Researcher: The target is the ribonuclease P protein component of Negativicoccus succinicivorans: MHELKKADRITQGYEYRRVYQHGRAVIANRLVLYVLPRQGEPTRVGFVTGKKVGNAVARNRARRLLREAYRLHRPQLKPGYHLVLVGRKRLAQASYAEAERDLLYVLRRAKLLQC

The starting binder is a nanobody: QVQLVESGGGLVQAGGSLRLSCAASGRTDSILAMAWFRRAPGKEREFVAAINFIVDSIYYTDSVKGRFTISRDHAKNTVSLQMNSLRPEDTAVYYCAANMDGGMDEEFFTSWGQGTRVTVSA

Predicted complex (target, then binder):
């Protein structure tokens, strides 16, 4: 089981701002991945859905899609990064398969997958 | 492939206000963030303010907090910088910049305007 624990997540506002400020961004149709190297630390992730995604129900669904797709692929990720996955407007209407495809695309572009 | 045009610079007395505008054209749907940088005479270019289009977060350098306000007109792909309580040390050429694939550090900004001069007299 690839459960996400509190230790696997970034949780503080300043951690999110640091990733947005200094990290590289990789864009897909339904999501954006921010990547900040953190050598010597385990990889941690934050999930964000903005107001453009929709109302609270839409934002919660989008966040669940991001979290579920990430959780299932987490074992294949390199350590040493702080990540933020941001849901874009189109994520609210996405199937799981579409969200997973975009996630894998950005993970590959960012070279985060272990071979 | 993104063109940026600044406007609104000029001469103003200390304590005064100016509003800068930056209009983006071309492949504007690829823009992640827009920012203002400035270069004072004899100094390196420095960050002033930015707005992240993905998460709607706003950033200011410390010396302008509370005096400058960055804003975005979504319909026109225009970013503005309202500069209040201007000081002589705000004198600089102000540059608009756009970022398509990174964060807010200067190295991530790949499209730049020509700059607009702001002069604040004592």
């Amino acid at each position: 089981m690839h459960e996400l624990k509190k230790a696997d997540r970034i949780t503080q506002g300043y951690e999110y701002r640091r990733v947005y400020q200094h990290g590289r961004a990789v864009i897909a149709n339904r999501l954006v991945l921010y990547v900040l190297p953190r050598q010597g630390e385990p990889t941690r992730v934050g999930f964000v859905t903005g107001k453009k995604v929709g109302n609270a129900v839409a934002r919660n669904r989008a966040r669940r899609l991001l979290r579920e797709a990430y959780r299932l692929h987490r074992p294949q990720l390199k350590p040493g990064y702080h990540l933020v996955l941001v849901g874009r407007k189109r994520l609210a209407q996405a199937s799981y398969a579409e969200a997973e495809r975009d996630l894998l695309y950005v993970l590959r572009r960012a070279k985060l997958l272990q071979c | 492939q993104v063109q940026l045009v600044e406007s609104g610079g000029g001469l103003v007395q200390a304590g005064g206000s100016l509003r800068l505008s930056c209009a983006a054209s071309g492949r504007t749907d690829s823009i992640l963030a827009m920012a203002w940088f400035r270069r004072a005479p004899g100094k390196e270019r420095e960050f002033v303010a930015a707005i992240n289009f993905i998460v709607d977060s706003i950033y200011y350098t410390d010396s302008v907090k509370g005096r400058f306000t960055i804003s975005r007109d979504h319909a026109k792909n225009t970013v503005s910088l309202q500069m209040n309580s201007l000081r002589p040390e705000d004198t600089a050429v102000y540059y608009c910049a756009a970022n398509m694939d990174g964060g807010m550090d200067e190295e991530f900004f790949t499209s730049w305007g020509q700059g607009t001069r702001v002069t604040v007299s004592a």

Where do they meet?

Modeller: Numbering each chain sequentially, the binder's CDR3 loop runs along target Gln21 to Ala25. CDR2 meets target strand residues Val32, Tyr34 and Val86 and helical Arg17, Tyr20 and Lys52, while CDR1 reaches target Ile27. All structures and outcomes here are computed predictions, not laboratory measurements.

Researcher: What does the binder mutation p.Leu32Asp do?

Modeller: Leu32 in CDR1 rests against target Ile27. The modelled interaction gets much weaker, and no reliable binding position emerges. A charge probably suits that hydrophobic spot poorly.

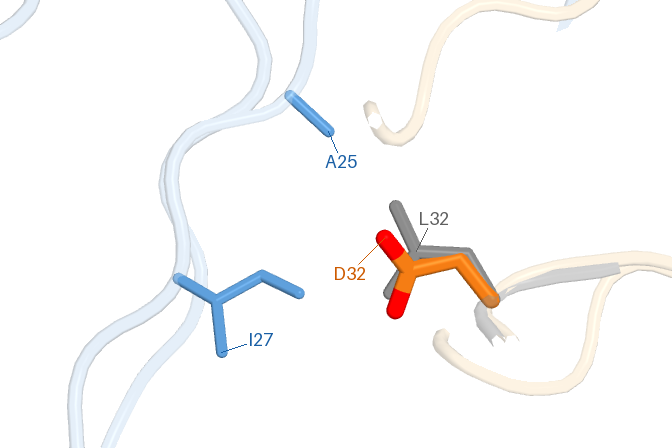
The p.Leu32Asp variant is overlaid on the earlier pose near target Ala25 and Ile27, with the old side chain gray, the new orange and the target blue. Dashes in these pictures mark polar contacts in a single prediction; the text counts only contacts that most of the models share.

Researcher: And p.Ile58Trp with p.Gly102Met?

Modeller: Ile58 in CDR2 makes a backbone hydrogen bond to target Arg17, and Gly102 in CDR3 grazes target Gly23, Arg24, Ala25 and Tyr34. The pair greatly weakens the modelled interaction, leaving the binder's placement uncertain. Either larger side chain could cause crowding.

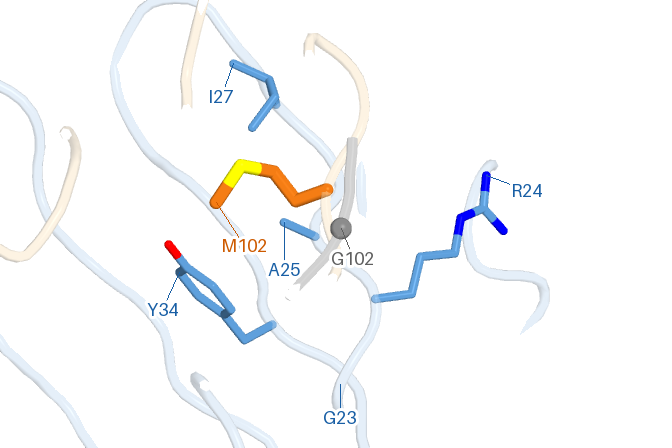
Binder p.Gly102Met is shown with target Gly23, Arg24, Ala25 and Tyr34.

Researcher: What about p.Gly103Thr?

Modeller: Gly103 in CDR3 bonds backbone to backbone with target Gly23. The modelled interaction becomes far weaker, with no dependable pose. Branched threonine may hinder the loop shape that this hydrogen bond requires.

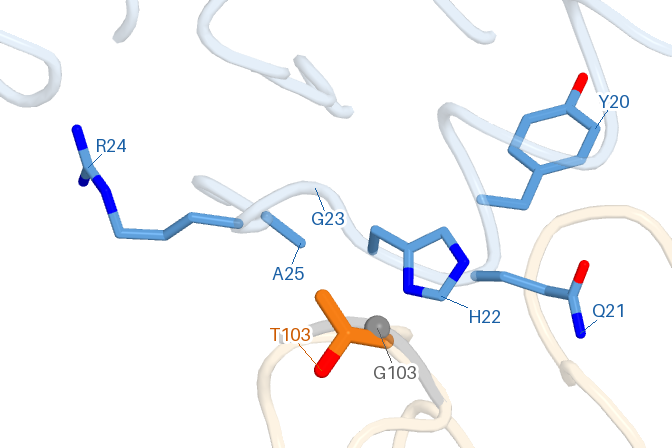
Binder p.Gly103Thr is overlaid on the earlier pose beside target Tyr20 to Ala25.

Researcher: How does p.Phe53Gly fare?

Modeller: The backbone of CDR2's Phe53 hydrogen-bonds to target Lys52. The modelled interaction gets weaker, and the pose becomes uncertain. Glycine retains the backbone groups, so added flexibility is a plausible cause.

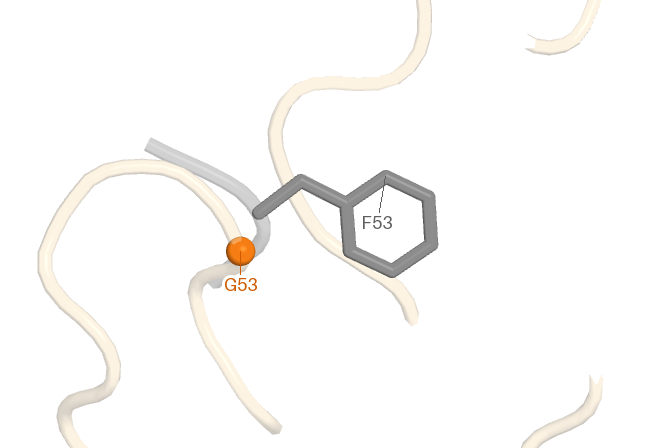
Binder p.Phe53Gly is shown with no target residue close enough to draw.

Researcher: And p.Phe53Tyr with p.Gly103Phe?

Modeller: The original backbones bond to target Lys52 and Gly23, respectively. This design has a much weaker modelled interaction and cannot be placed reliably. Given the threonine result, losing Gly103 is a likely cause, though the tyrosine could contribute.

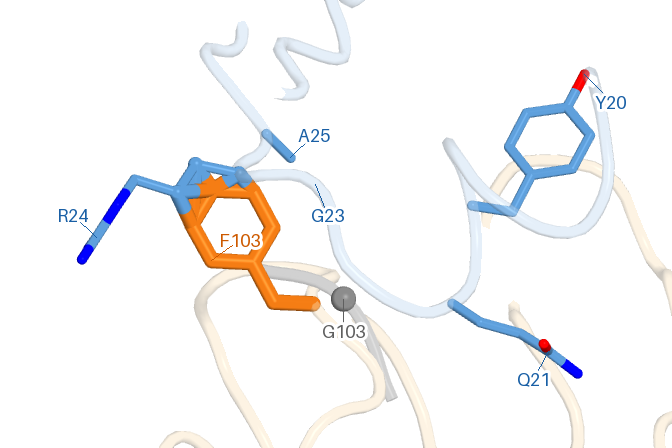
Binder p.Gly103Phe appears with target Tyr20, Gln21 and Gly23 to Ala25.

Researcher: What happens with p.Asp101Ala?

Modeller: Asp101 in CDR3 pairs its backbone with that of target Ala25. The modelled interaction gets stronger, making this the running best. Alanine keeps the same hydrogen bond, so the contacts do not explain the gain. It may avoid the cost of stripping water from a charged group.

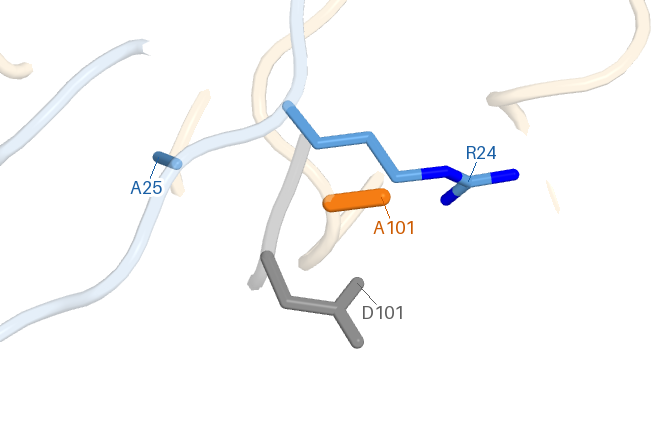
Binder p.Asp101Ala appears beside target Arg24 and Ala25.

Researcher: On that background, what about p.Asp56Tyr?

Modeller: Asp56 in CDR2 only brushes target Lys52. The modelled interaction is about unchanged, so aspartate stays. Tyrosine makes similarly marginal contact, suggesting that neither side chain contributes much.

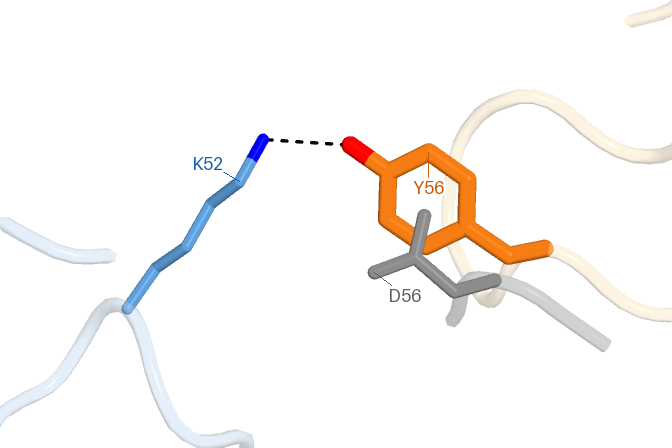
Binder p.Asp56Tyr is shown with target Lys52.

Researcher: And p.Ile58Thr with p.Gly102Asn?

Modeller: In the running best, Ile58 has no consistent target contact, while Gly102 skims target Tyr20, Gly23, Ala25 and Tyr34. The modelled interaction weakens sharply, and no trustworthy pose remains. Asparagine may not fit where glycine does, but its effect cannot be separated from threonine's.

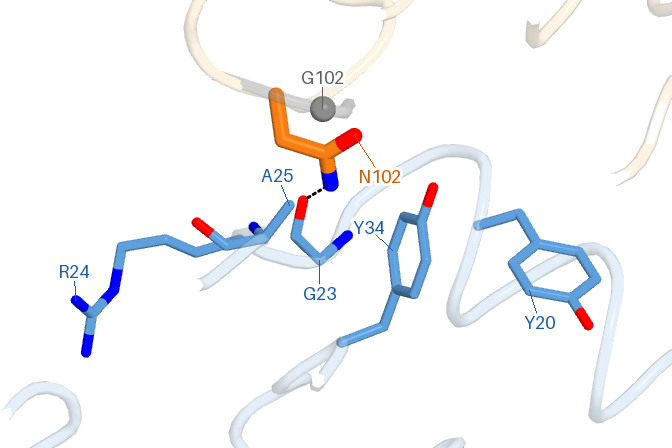
Binder p.Gly102Asn appears with target Tyr20, Gly23 to Ala25 and Tyr34.

Researcher: What does p.Gly102Pro do alone?

Modeller: It replaces that same glycine beside target Gly23 and Tyr34. The modelled interaction is far weaker, with the placement unresolved. Proline adds bulk, restricts the backbone and removes its amide hydrogen, any of which could disrupt the loop.

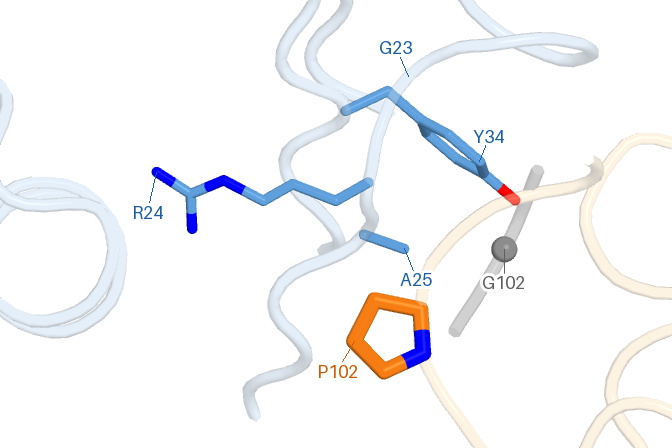
Binder p.Gly102Pro is shown with target Gly23 to Ala25 and Tyr34.

Researcher: And p.Asp56Gln with p.Gly102Tyr?

Modeller: Asp56 lightly contacts target Lys52, and Gly102 lies by target Gly23 and Tyr34. A much weaker modelled interaction results, without a reliable pose. Since position 56 tolerates tyrosine, replacing the glycine is the likelier cause.

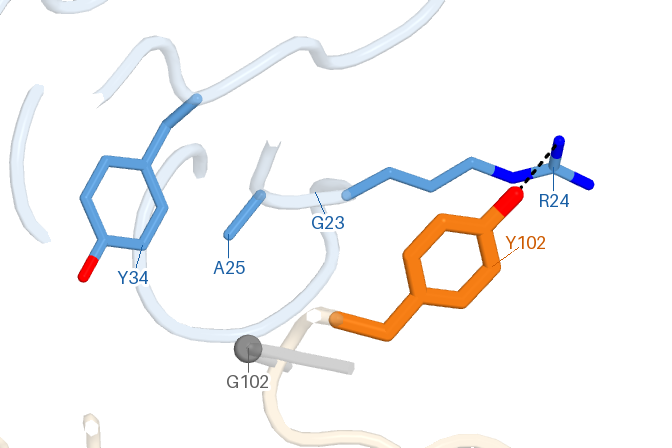
Binder p.Gly102Tyr appears beside target Gly23 to Ala25 and Tyr34.

Researcher: How about p.Ile58Val?

Modeller: Ile58 lacks a steady partner on the target. The mutation strengthens the modelled interaction and joins Ala101 in the running best. Valine only grazes target Arg17, which hardly explains the gain. A shorter side chain that is still branched may sit more comfortably.

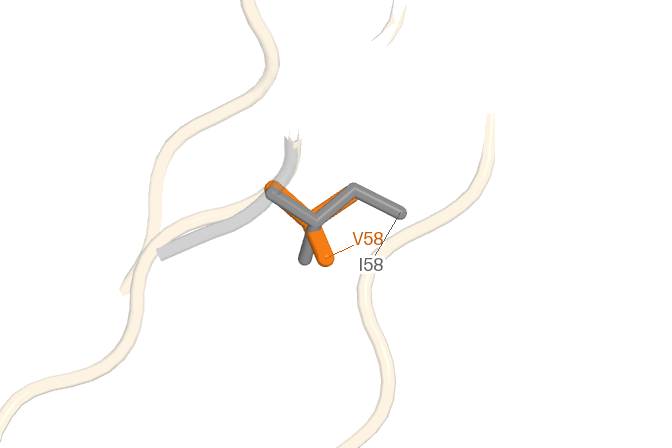
Binder p.Ile58Val is shown with no target residue within drawing range.

Researcher: What about p.Met104Val with p.Asp105Arg?

Modeller: In CDR3, Met104 lies against target Gln21 with their backbones bonded, and Asp105 both touches and hydrogen-bonds to target His22. The modelled interaction gets stronger, so both mutations carry forward. Val104 keeps methionine's contacts, while Arg105 rests on target His22 without the hydrogen bond. Binder Ala101 and Phe108 gain packing against target Arg24 and Gly23, respectively. The loop may seat better, though neither mutation can be credited alone.

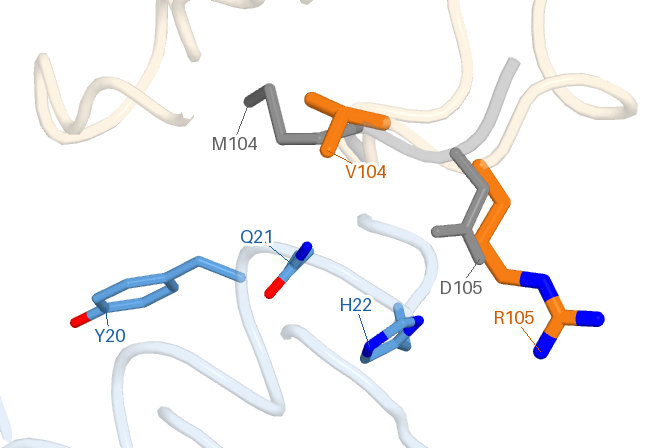
Binder p.Met104Val and p.Asp105Arg appear with target Tyr20, Gln21 and His22.

Researcher: And p.Ile54Leu?

Modeller: Ile54 in CDR2 now nestles against target Val32 and Tyr34. With leucine, the modelled interaction gets weaker. Of those two contacts only Tyr34 remains, and binder Val55 loses its packing with target Val86. Since the two residues are isomers, shape probably matters here.

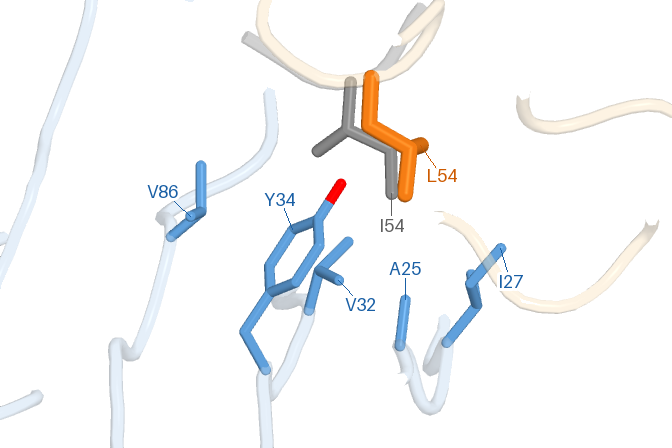
Binder p.Ile54Leu is shown with target Ile27, Val32, Tyr34 and Val86.

Researcher: What about p.Val58Glu with p.Gly102Phe?

Modeller: In the running best, the backbones of Val58 and Gly102 hydrogen-bond to target Arg17 and Tyr34, respectively. The modelled interaction weakens greatly, leaving no credible pose. That fits a need for glycine at 102, although glutamate may share the blame.

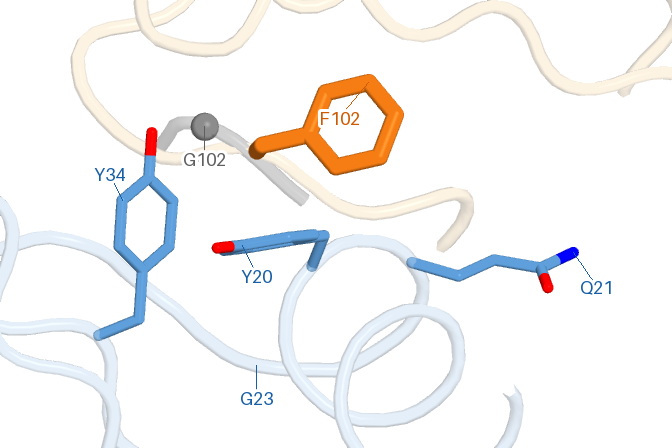
Binder p.Gly102Phe appears with target Tyr20, Gln21, Gly23 and Tyr34.

Researcher: How does p.Ile54Phe fare?

Modeller: It replaces the isoleucine lying on target Val32 and Tyr34. The modelled interaction gets much weaker. Phenylalanine contacts target Val32, Val86 and Arg88, while binder Val55 takes up target Tyr34. The ring reaches further but probably distorts the fit.

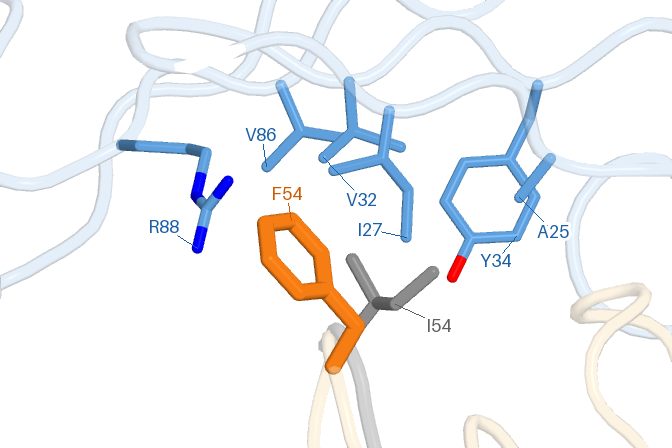
Binder p.Ile54Phe is shown with target Val32, Tyr34, Val86 and Arg88.

Researcher: And p.Leu32Asn with p.Ser57Phe?

Modeller: Leu32 leans on target Ile27, and CDR2's Ser57 just reaches target Tyr20. Together the mutations make the modelled interaction far weaker. Asn32 scarcely meets target Ile27, which binder Ile54 now contacts, and Phe57 lies against target Arg17. Backbone hydrogen bonds from binder Val58 and Gly103 to target Arg17 and Gly23 disappear. As with aspartate, polarity at 32 may be costly, but the phenylalanine could also shift the binder.

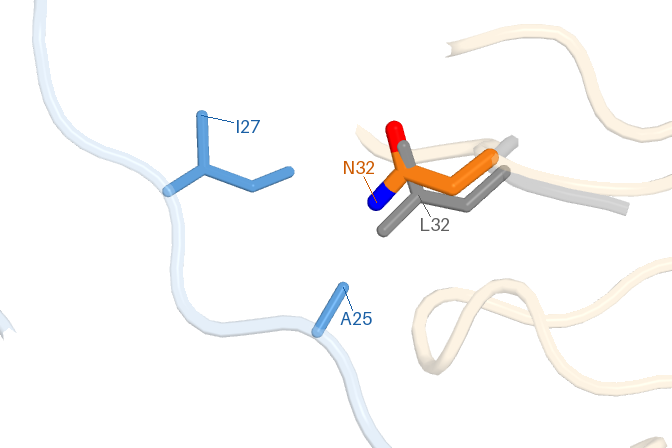
Binder p.Leu32Asn appears beside target Ala25 and Ile27.

Researcher: What does p.Val104Ile do?

Modeller: Val104 has packing and a backbone hydrogen bond with target Gln21. The modelled interaction holds about level, so valine stays. Isoleucine preserves both contacts, and its extra carbon apparently adds little.

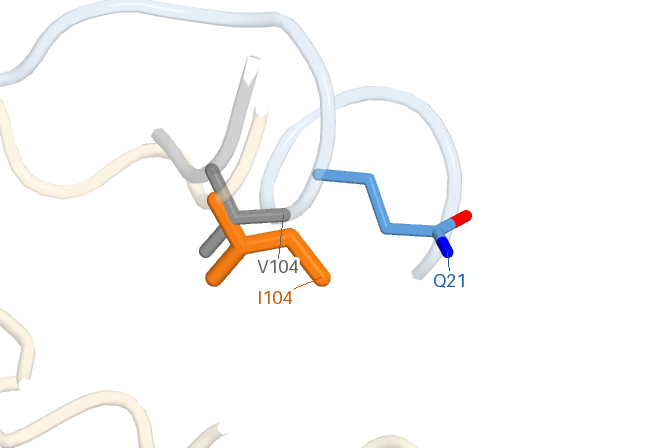
Binder p.Val104Ile is shown with target Gln21.

Researcher: Which design is best overall?

Modeller: The one combining p.Ile58Val, p.Asp101Ala, p.Met104Val and p.Asp105Arg. Its interface is confidently predicted, and its modelled interaction is far stronger than the starting design's.

Its sequence is: QVQLVESGGGLVQAGGSLRLSCAASGRTDSILAMAWFRRAPGKEREFVAAINFIVDSVYYTDSVKGRFTISRDHAKNTVSLQMNSLRPEDTAVYYCAANMAGGVREEFFTSWGQGTRVTVSA

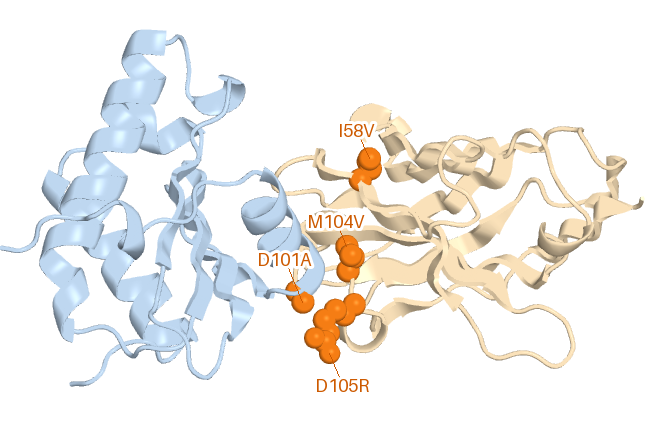
The final complex shows the target in pale blue, the binder in pale orange and the changed side chains as orange spheres.

Researcher: What does this target want from a binder?

Modeller: The predictions favor a CDR3 that bonds backbone to backbone with target Gln21, Gly23 and Ala25. That loop does best with small, neutral Ala101, glycines at 102 and 103, and valine or isoleucine at 104 alongside Arg105. They also favor well-fitted aliphatic side chains: Leu32 against target Ile27, Ile54 against target Val32 and Tyr34, and valine at 58. Binder Asn52, Val55, Tyr59 and Phe108 make further contacts, though no design varies them.

The predictions argue against replacing either glycine, putting polar residues at 32, glycine at 53, or leucine or phenylalanine at 54. Overall, they favor close backbone pairing and matching shape over added bulk.